A binder at this site has to solve several chemical problems at once. The target, an archaemetzincin from the TACK group of archaea, presents a strand edge whose backbone needs hydrogen-bond partners, a hydrophobic patch beside it, and a polar pocket lined with histidines and glutamates. We examine how a 64-residue minibinder meets these demands, comparing each mutant with the best design so far, called the reference. All structures and outcomes here are computed, not measured in an assay.

Target sequence: MSLQDKIKILLQPLGLVENDLTYYVSSRLNEAFKYLEFVISHKHLELPTHALNESRRQYNSSVVLDELLRLYNKGLFGYYQKVVGLADVDAYVLGLNFVFGEAILGGPVAVVYLARLRSEFYGEMRNREILVERTCKEVVHELGHTFGLRHCPNPKCVMHFSNTILDVDFKEMLFCLRCQSTLMHSFTSLTI

Starting binder sequence: MVTLDDFTPEELAELRAMVADGMAVRLIGGDAFIVFADGDKDDDAIRRLSSEELESMLDYIRSR

A model of the two together, with the target as the first chain:
């Protein structure tokens, strides 16, 4: 089967996100996943102001994700099959003290939060390469959920649940064989 | 208003397993969606779920 018309994934900055970061993330993802096309949006979108919980100094990801879905359903993103928001803020959902990201299972949208992916969050020197690697892993993880993948018990698989930054660093950016097979089946549904 | 008291012991066990997996069922625009979140689990996460979240989760558990 030919995948000449790649499945298009929009990486959408929400608020201020460094252009160098988005460039390196998209380049790495396009190199690693030849059956996908990752495109950086140049559209300016703000985080919803009512998503900010001032006492926590964190964004409520439920509000952010709901707004992204609303915009998607209104046609803001055109013909992209998936939209992954990138937000350089700290975030939570009720029930978790913080989140690296959130996605709708089998849906069109997900969000990745960068603040806790930065080495300086943990008191270490700024490191662009580490941030790019971690961001790629979280984008692929949340994108996997949008294609219907659930969490994987293999701690080296990108679909493994990440409780801490150590879990993110331990896993690979790629899907394990089982998750890869499931993903490929979802692609044949989308390309027909 | 839905609280934890509305869950049977079996329903509570199922709720705990869903929350441990970062899974929730959320109404967005009146439609139910399964969402996944990755992050730091709170050992008392279930006690912090809103009544609306508990209702959506209970409805999902009972509809299966």

In the starting model, the binder's second strand pairs with the target's backbone from Phe100 to Leu105, placing binder Asp38 in the polar pocket. The loop that follows meets target loops around Asn97 and Asn163. The binder's first helix reaches target His151, and its first strand lies against the target helix carrying Ser62, Asp66 and Leu69.

## Mutant 1: D21T

The D21T mutant's predicted grip on the target is far looser than before. Asp21, in the binder's first helix, hydrogen-bonds to target His151 through both backbone and side chain. Threonine keeps only the backbone bond, and binder Lys41 also loses its backbone bond to target Asn163. A short, neutral hydroxyl side chain is probably a poor substitute for a carboxylate as the histidine's partner.

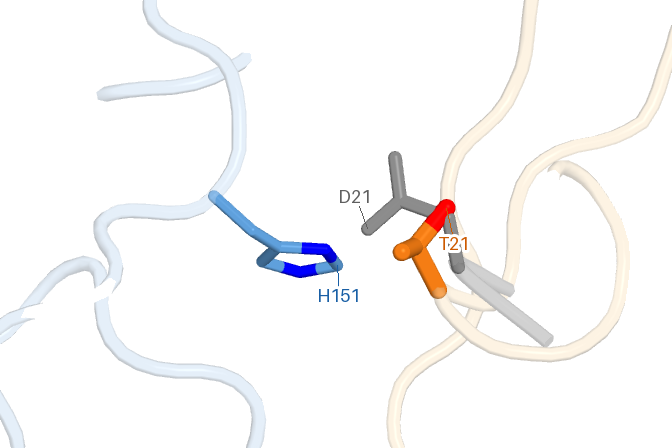
D21T beside target His151, with the old side chain in gray, the new one in orange and target residues in blue. These views use one predicted model apiece and draw its polar contacts as dashes; a bond that most other predictions lack is treated as absent in the text.

## Mutant 2: R26N and A37Y

Binding after R26N and A37Y is predicted to be much weaker. Arg26, on the binder's first strand, forms salt bridges with target Asp66 and Glu102, and both packs against and hydrogen-bonds to Ser62. Asparagine retains just a hydrogen bond to Glu102. On the second strand, Tyr37 keeps alanine's contacts with target Val93 and Glu102 and adds Leu96 and Val99. Next door, binder Asp38 gives up its bond to target His151 and engages Ser162.

Losing the salt bridges is a plausible cause, but the tyrosine could also be responsible, since neither mutation is tested alone.

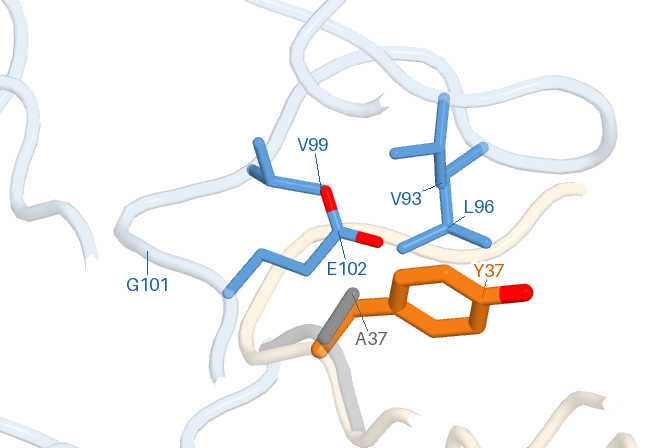
A37Y among target Val93, Leu96, Val99, Gly101 and Glu102.

## Mutant 3: F33M

Against the reference, F33M is about equivalent in predicted binding. Phe33, on the binder's second strand, rests on target Leu69 and Ile104, and methionine covers the same residues. This patch appears to accept a flexible hydrophobic chain as readily as an aromatic ring.

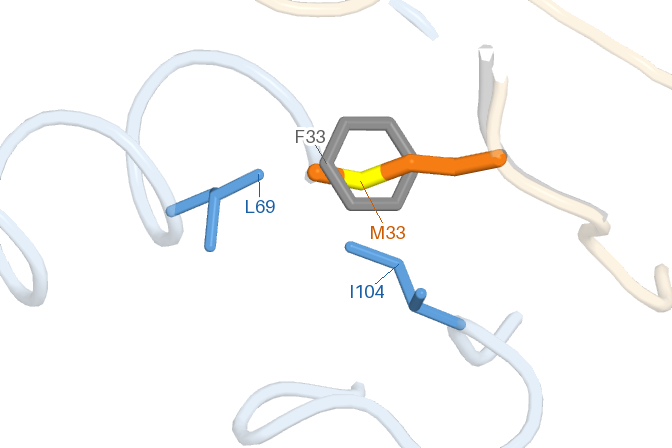
F33M with target Leu69 and Ile104.

## Mutant 4: D38N

The D38N mutant roughly keeps its predicted affinity. Binder Asp38 hydrogen-bonds to target His141 and His151, but sits close to the like charge of Glu142. Asparagine removes that repulsion and bonds to Glu138 and the Ser162 backbone, while losing the histidine bonds and the packing on Phe161. Backbone pairing with target Phe100 and Gly101 persists. The gains and losses seem to cancel.

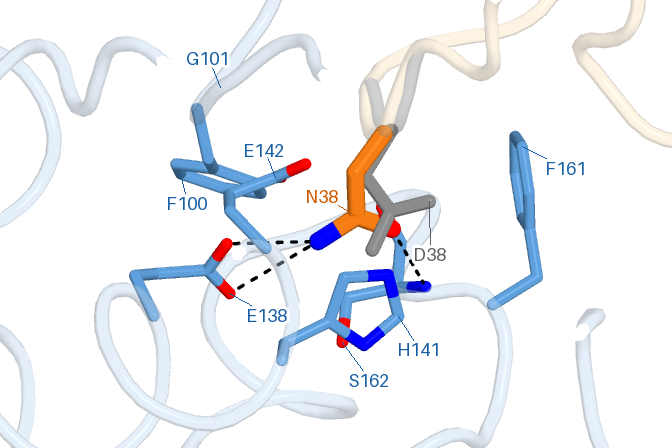
D38N with target Phe100, Gly101, Glu138, His141, Glu142, Phe161 and Ser162.

## Mutant 5: F36I

With F36I, the modelled grip is no tighter or looser than before. Phe36, in the middle of the binder's pairing strand, lies against target Leu105, His145, Arg150 and His151. The smaller isoleucine keeps both histidines and the backbone bond to Ala103, and packs on Ala103 in place of Leu105 and Arg150. Binder Met23 now touches target Arg150 and binder Asp38 bonds to His145, although binder Asp40 stops packing on Asn97. These adjustments may compensate for the missing ring.

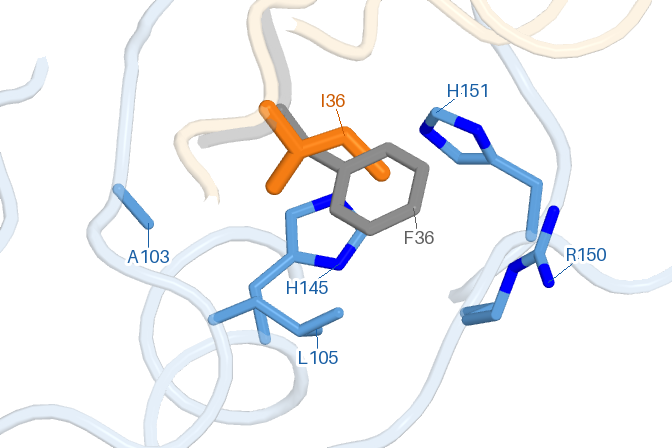
F36I with target Ala103, Leu105, His145, Arg150 and His151.

## Mutant 6: R26L and V35A

Computed binding after R26L and V35A is much weaker. The mutant has no reliable pose, so we cannot describe its contacts. Leucine cannot reproduce binder Arg26's salt bridges to target Asp66 and Glu102, and alanine offers less surface than binder Val35 does to target Ile104. Either could matter. Both mutants lacking Arg26 fare badly, which suggests that it is important, but each carries a second mutation.

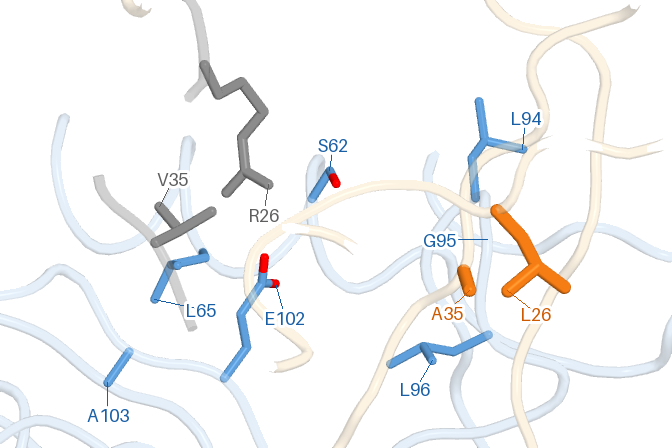
R26L and V35A, laid onto the earlier design's pose, near target Ser62, Leu65, Glu102 and Ala103.

## Mutant 7: D40E

Compared with the reference, D40E is stronger in predicted binding. Asp40, in the loop after the binder's second strand, makes backbone hydrogen bonds with target Asn97, Phe98 and Asn163. It also packs on Asn97 and Phe98, with a side-chain bond to Asn97. Glutamate does all the same things, so its own contacts do not explain the gain.

Nearby, binder Asp38 gains a bond to the backbone of target Ser162. Perhaps the extra methylene lets the loop settle more comfortably. D40E is carried forward into the new reference.

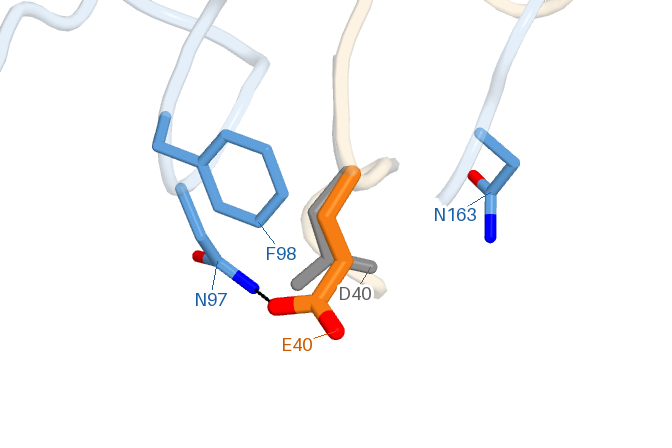
D40E with target Asn97, Phe98 and Asn163.

## Mutant 8: F33Y

The F33Y mutant is expected to retain about the same affinity. Tyrosine packs on target Leu69 and Ile104 as the binder's phenylalanine does, and its hydroxyl finds no hydrogen-bond partner on the target. As with methionine, covering the patch seems sufficient. The reference keeps Phe33.

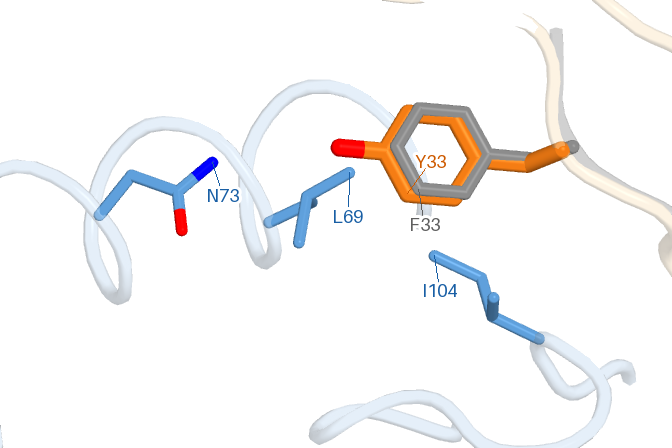
F33Y near target Leu69, Asn73 and Ile104.

## Mutant 9: I28L

The I28L mutant's predicted hold on the target is essentially unchanged. Ile28, on the binder's first strand, touches target Asp66 and Leu69. Leucine, its isomer, keeps these contacts and also reaches Ile104. An added contact need not mean a better design, and either branching pattern appears to fit here.

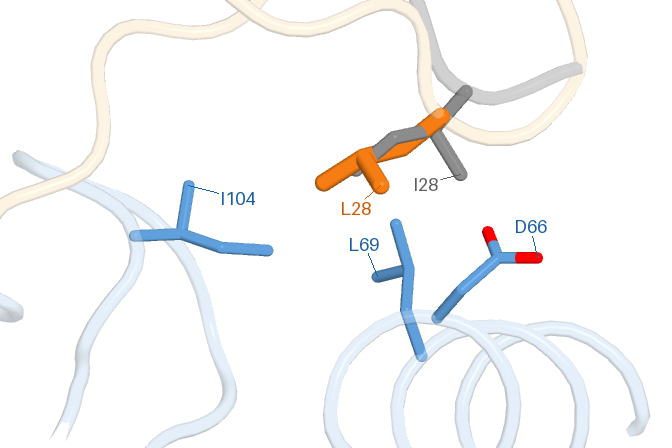
I28L with target Asp66, Leu69 and Ile104.

## Mutant 10: D21N

After D21N, binding is predicted to be weaker. Asparagine has nearly the shape of the binder's aspartate, yet, like threonine, it keeps only the backbone bond to target His151. Because a close match in size does not preserve the side-chain bond, we can infer that the charged carboxylate matters. The same substitution makes little difference at binder position 38, where the aspartate has an acidic neighbor and the amide finds new partners.

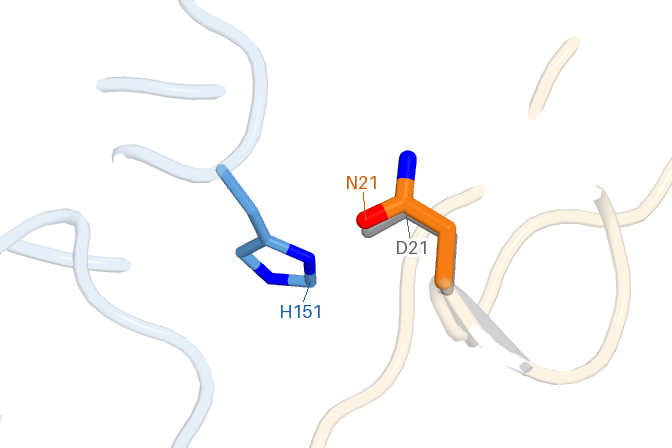
D21N beside target His151.

## Mutant 11: V35L

V35L and the reference come out about equivalent in predicted binding. Leucine, like valine, packs from the binder's second strand onto target Ile104. Elsewhere, binder Ala37 picks up contact with target Val93, while binder Arg26 loses its hydrogen bond to Ser62. There seems to be room for a larger aliphatic group, but no reward for it.

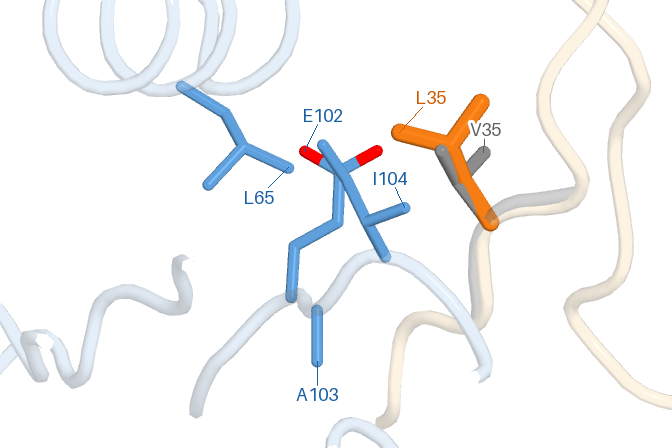
V35L near target Leu65, Glu102, Ala103 and Ile104.

## Mutant 12: F33Y and K41R

The mutant combining F33Y and K41R gains predicted affinity. Tyr33 again covers target Leu69 and Ile104. In the binder's loop, Lys41 packs on target Leu96 and Phe161 and bonds through its backbone to Asn97 and Asn163. Arginine keeps all of these except the Leu96 contact, and binder Asp38 loses its hydrogen bond to target His141.

F33Y alone makes no clear difference on this same reference, so K41R is the likelier source of the gain, though the pair may act together. A flat guanidinium group can sit well against an aromatic ring such as Phe161, but the contacts reveal no clear cause. Both mutations join the reference.

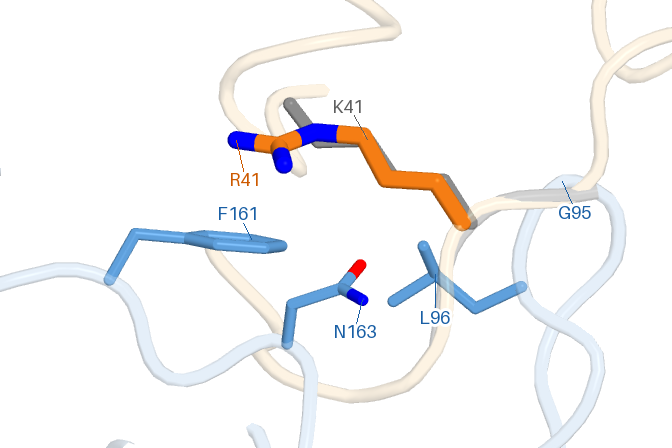
K41R with target Gly95, Leu96, Phe161 and Asn163.

## Mutant 13: D38H

The D38H mutant's modelled grip is tighter than before. In the current reference, binder Asp38 sits near the negative charges of both target Glu138 and Glu142, with no hydrogen bonds to the pocket's histidines. His38 bonds to both glutamates and to the Ser162 backbone. It keeps the packing on His141, Phe161 and Ser162 and the backbone bond to Phe100, although the Gly101 bond and the packing on Phe100 go.

The likely explanation is that repulsion gives way to hydrogen bonding. Asparagine also removes the charge, with no net benefit on the starting design, but it bonds only to Glu138 of the pair and leaves Phe161. The imidazole ring may simply fit this pocket better. D38H enters the reference.

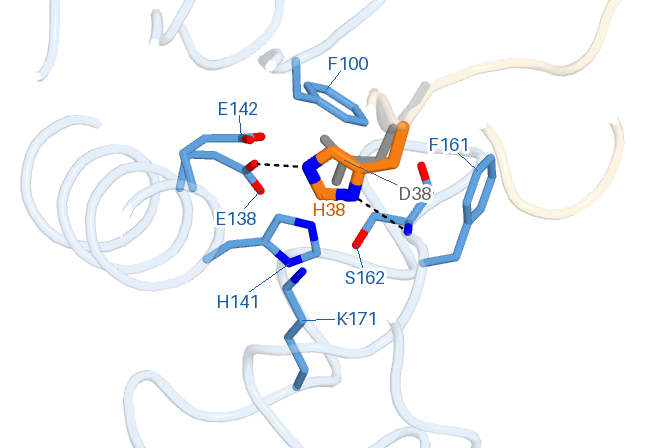
D38H with target Phe100, Glu138, His141, Glu142, Phe161, Ser162 and Lys171.

## Mutant 14: E40D

Predicted binding after E40D is weaker. Returning the binder's loop to aspartate preserves the contacts with target Asn97, Phe98 and Asn163, so these again offer no explanation. Still, the preference for glutamate now holds in both directions and in different sequence backgrounds. Glu40 stays.

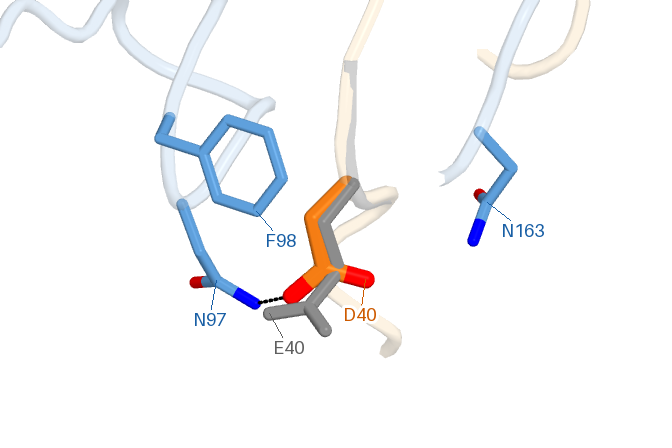
E40D with target Asn97, Phe98 and Asn163.

## Mutant 15: R41Y

Relative to the reference, R41Y is weaker in computed binding. In this model, binder Arg41 packs on both Leu96 and Phe161 of the target. Tyrosine keeps Leu96 and the backbone bond to Asn163, but loses Phe161 and the backbone bond to Asn97.

The disturbance spreads. Binder His38 loses its bond to target Glu142 while gaining one to Ser162, and binder Gly39 loses its backbone bond to Ser162. Binder Ala37 shifts from target Glu102 to Val93, and binder Glu53 touches target Leu94. A rigid ring probably seats this loop less well than a long, flexible, basic side chain. Arg41 stays.

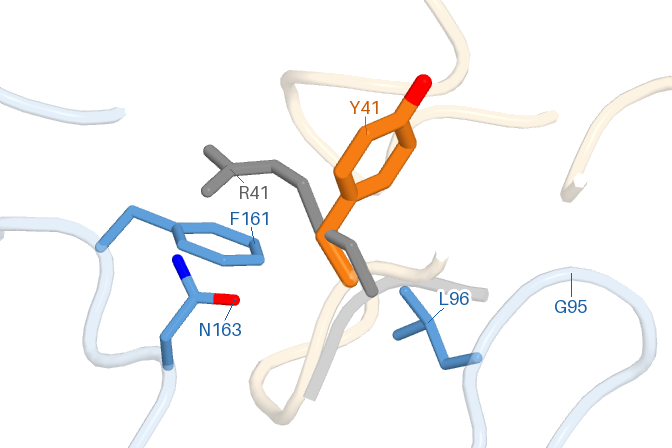
R41Y near target Gly95, Leu96, Phe161 and Asn163.

## The resulting design

The best design overall is mutant 13, which carries F33Y, D38H, D40E and K41R. It is predicted to bind far better than the starting design, and its interface is modelled with confidence.

Final binder sequence: MVTLDDFTPEELAELRAMVADGMAVRLIGGDAYIVFAHGERDDDAIRRLSSEELESMLDYIRSR

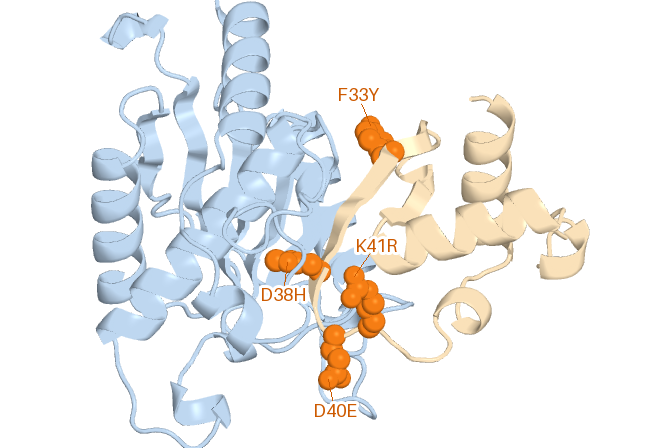
The whole final complex, with the target in pale blue, the binder in pale orange and the side chains changed by F33Y, D38H, D40E and K41R as orange spheres.

## What the target asks of a binder

The predictions favor a strand that pairs with the target's backbone at Phe100, Ala103 and Leu105, with polar side chains closely matched to their surroundings. Binder position 21 prefers aspartate, facing target His151. Position 38 does best with histidine, which bonds to target Glu138 and Glu142. In the loop, glutamate is favored at 40, beside target Asn97 and Phe98, and arginine at 41, against Phe161. Arginine at 26, bridging target Asp66 and Glu102, looks worth keeping, although that evidence comes only from double mutants.

The hydrophobic positions are more permissive. Around target Leu69 and Ile104, the models accept isoleucine or leucine at binder position 28, phenylalanine, methionine or tyrosine at 33, and valine or leucine at 35. Phenylalanine or isoleucine serves at 36. None of these swaps improves predicted binding by itself.

The predictions argue against threonine or asparagine at 21, the shorter aspartate at 40, tyrosine at 41, and the combinations R26N with A37Y and R26L with V35A. At 38, they favor replacing the negative charge with a side chain that can engage both of the target's nearby glutamates.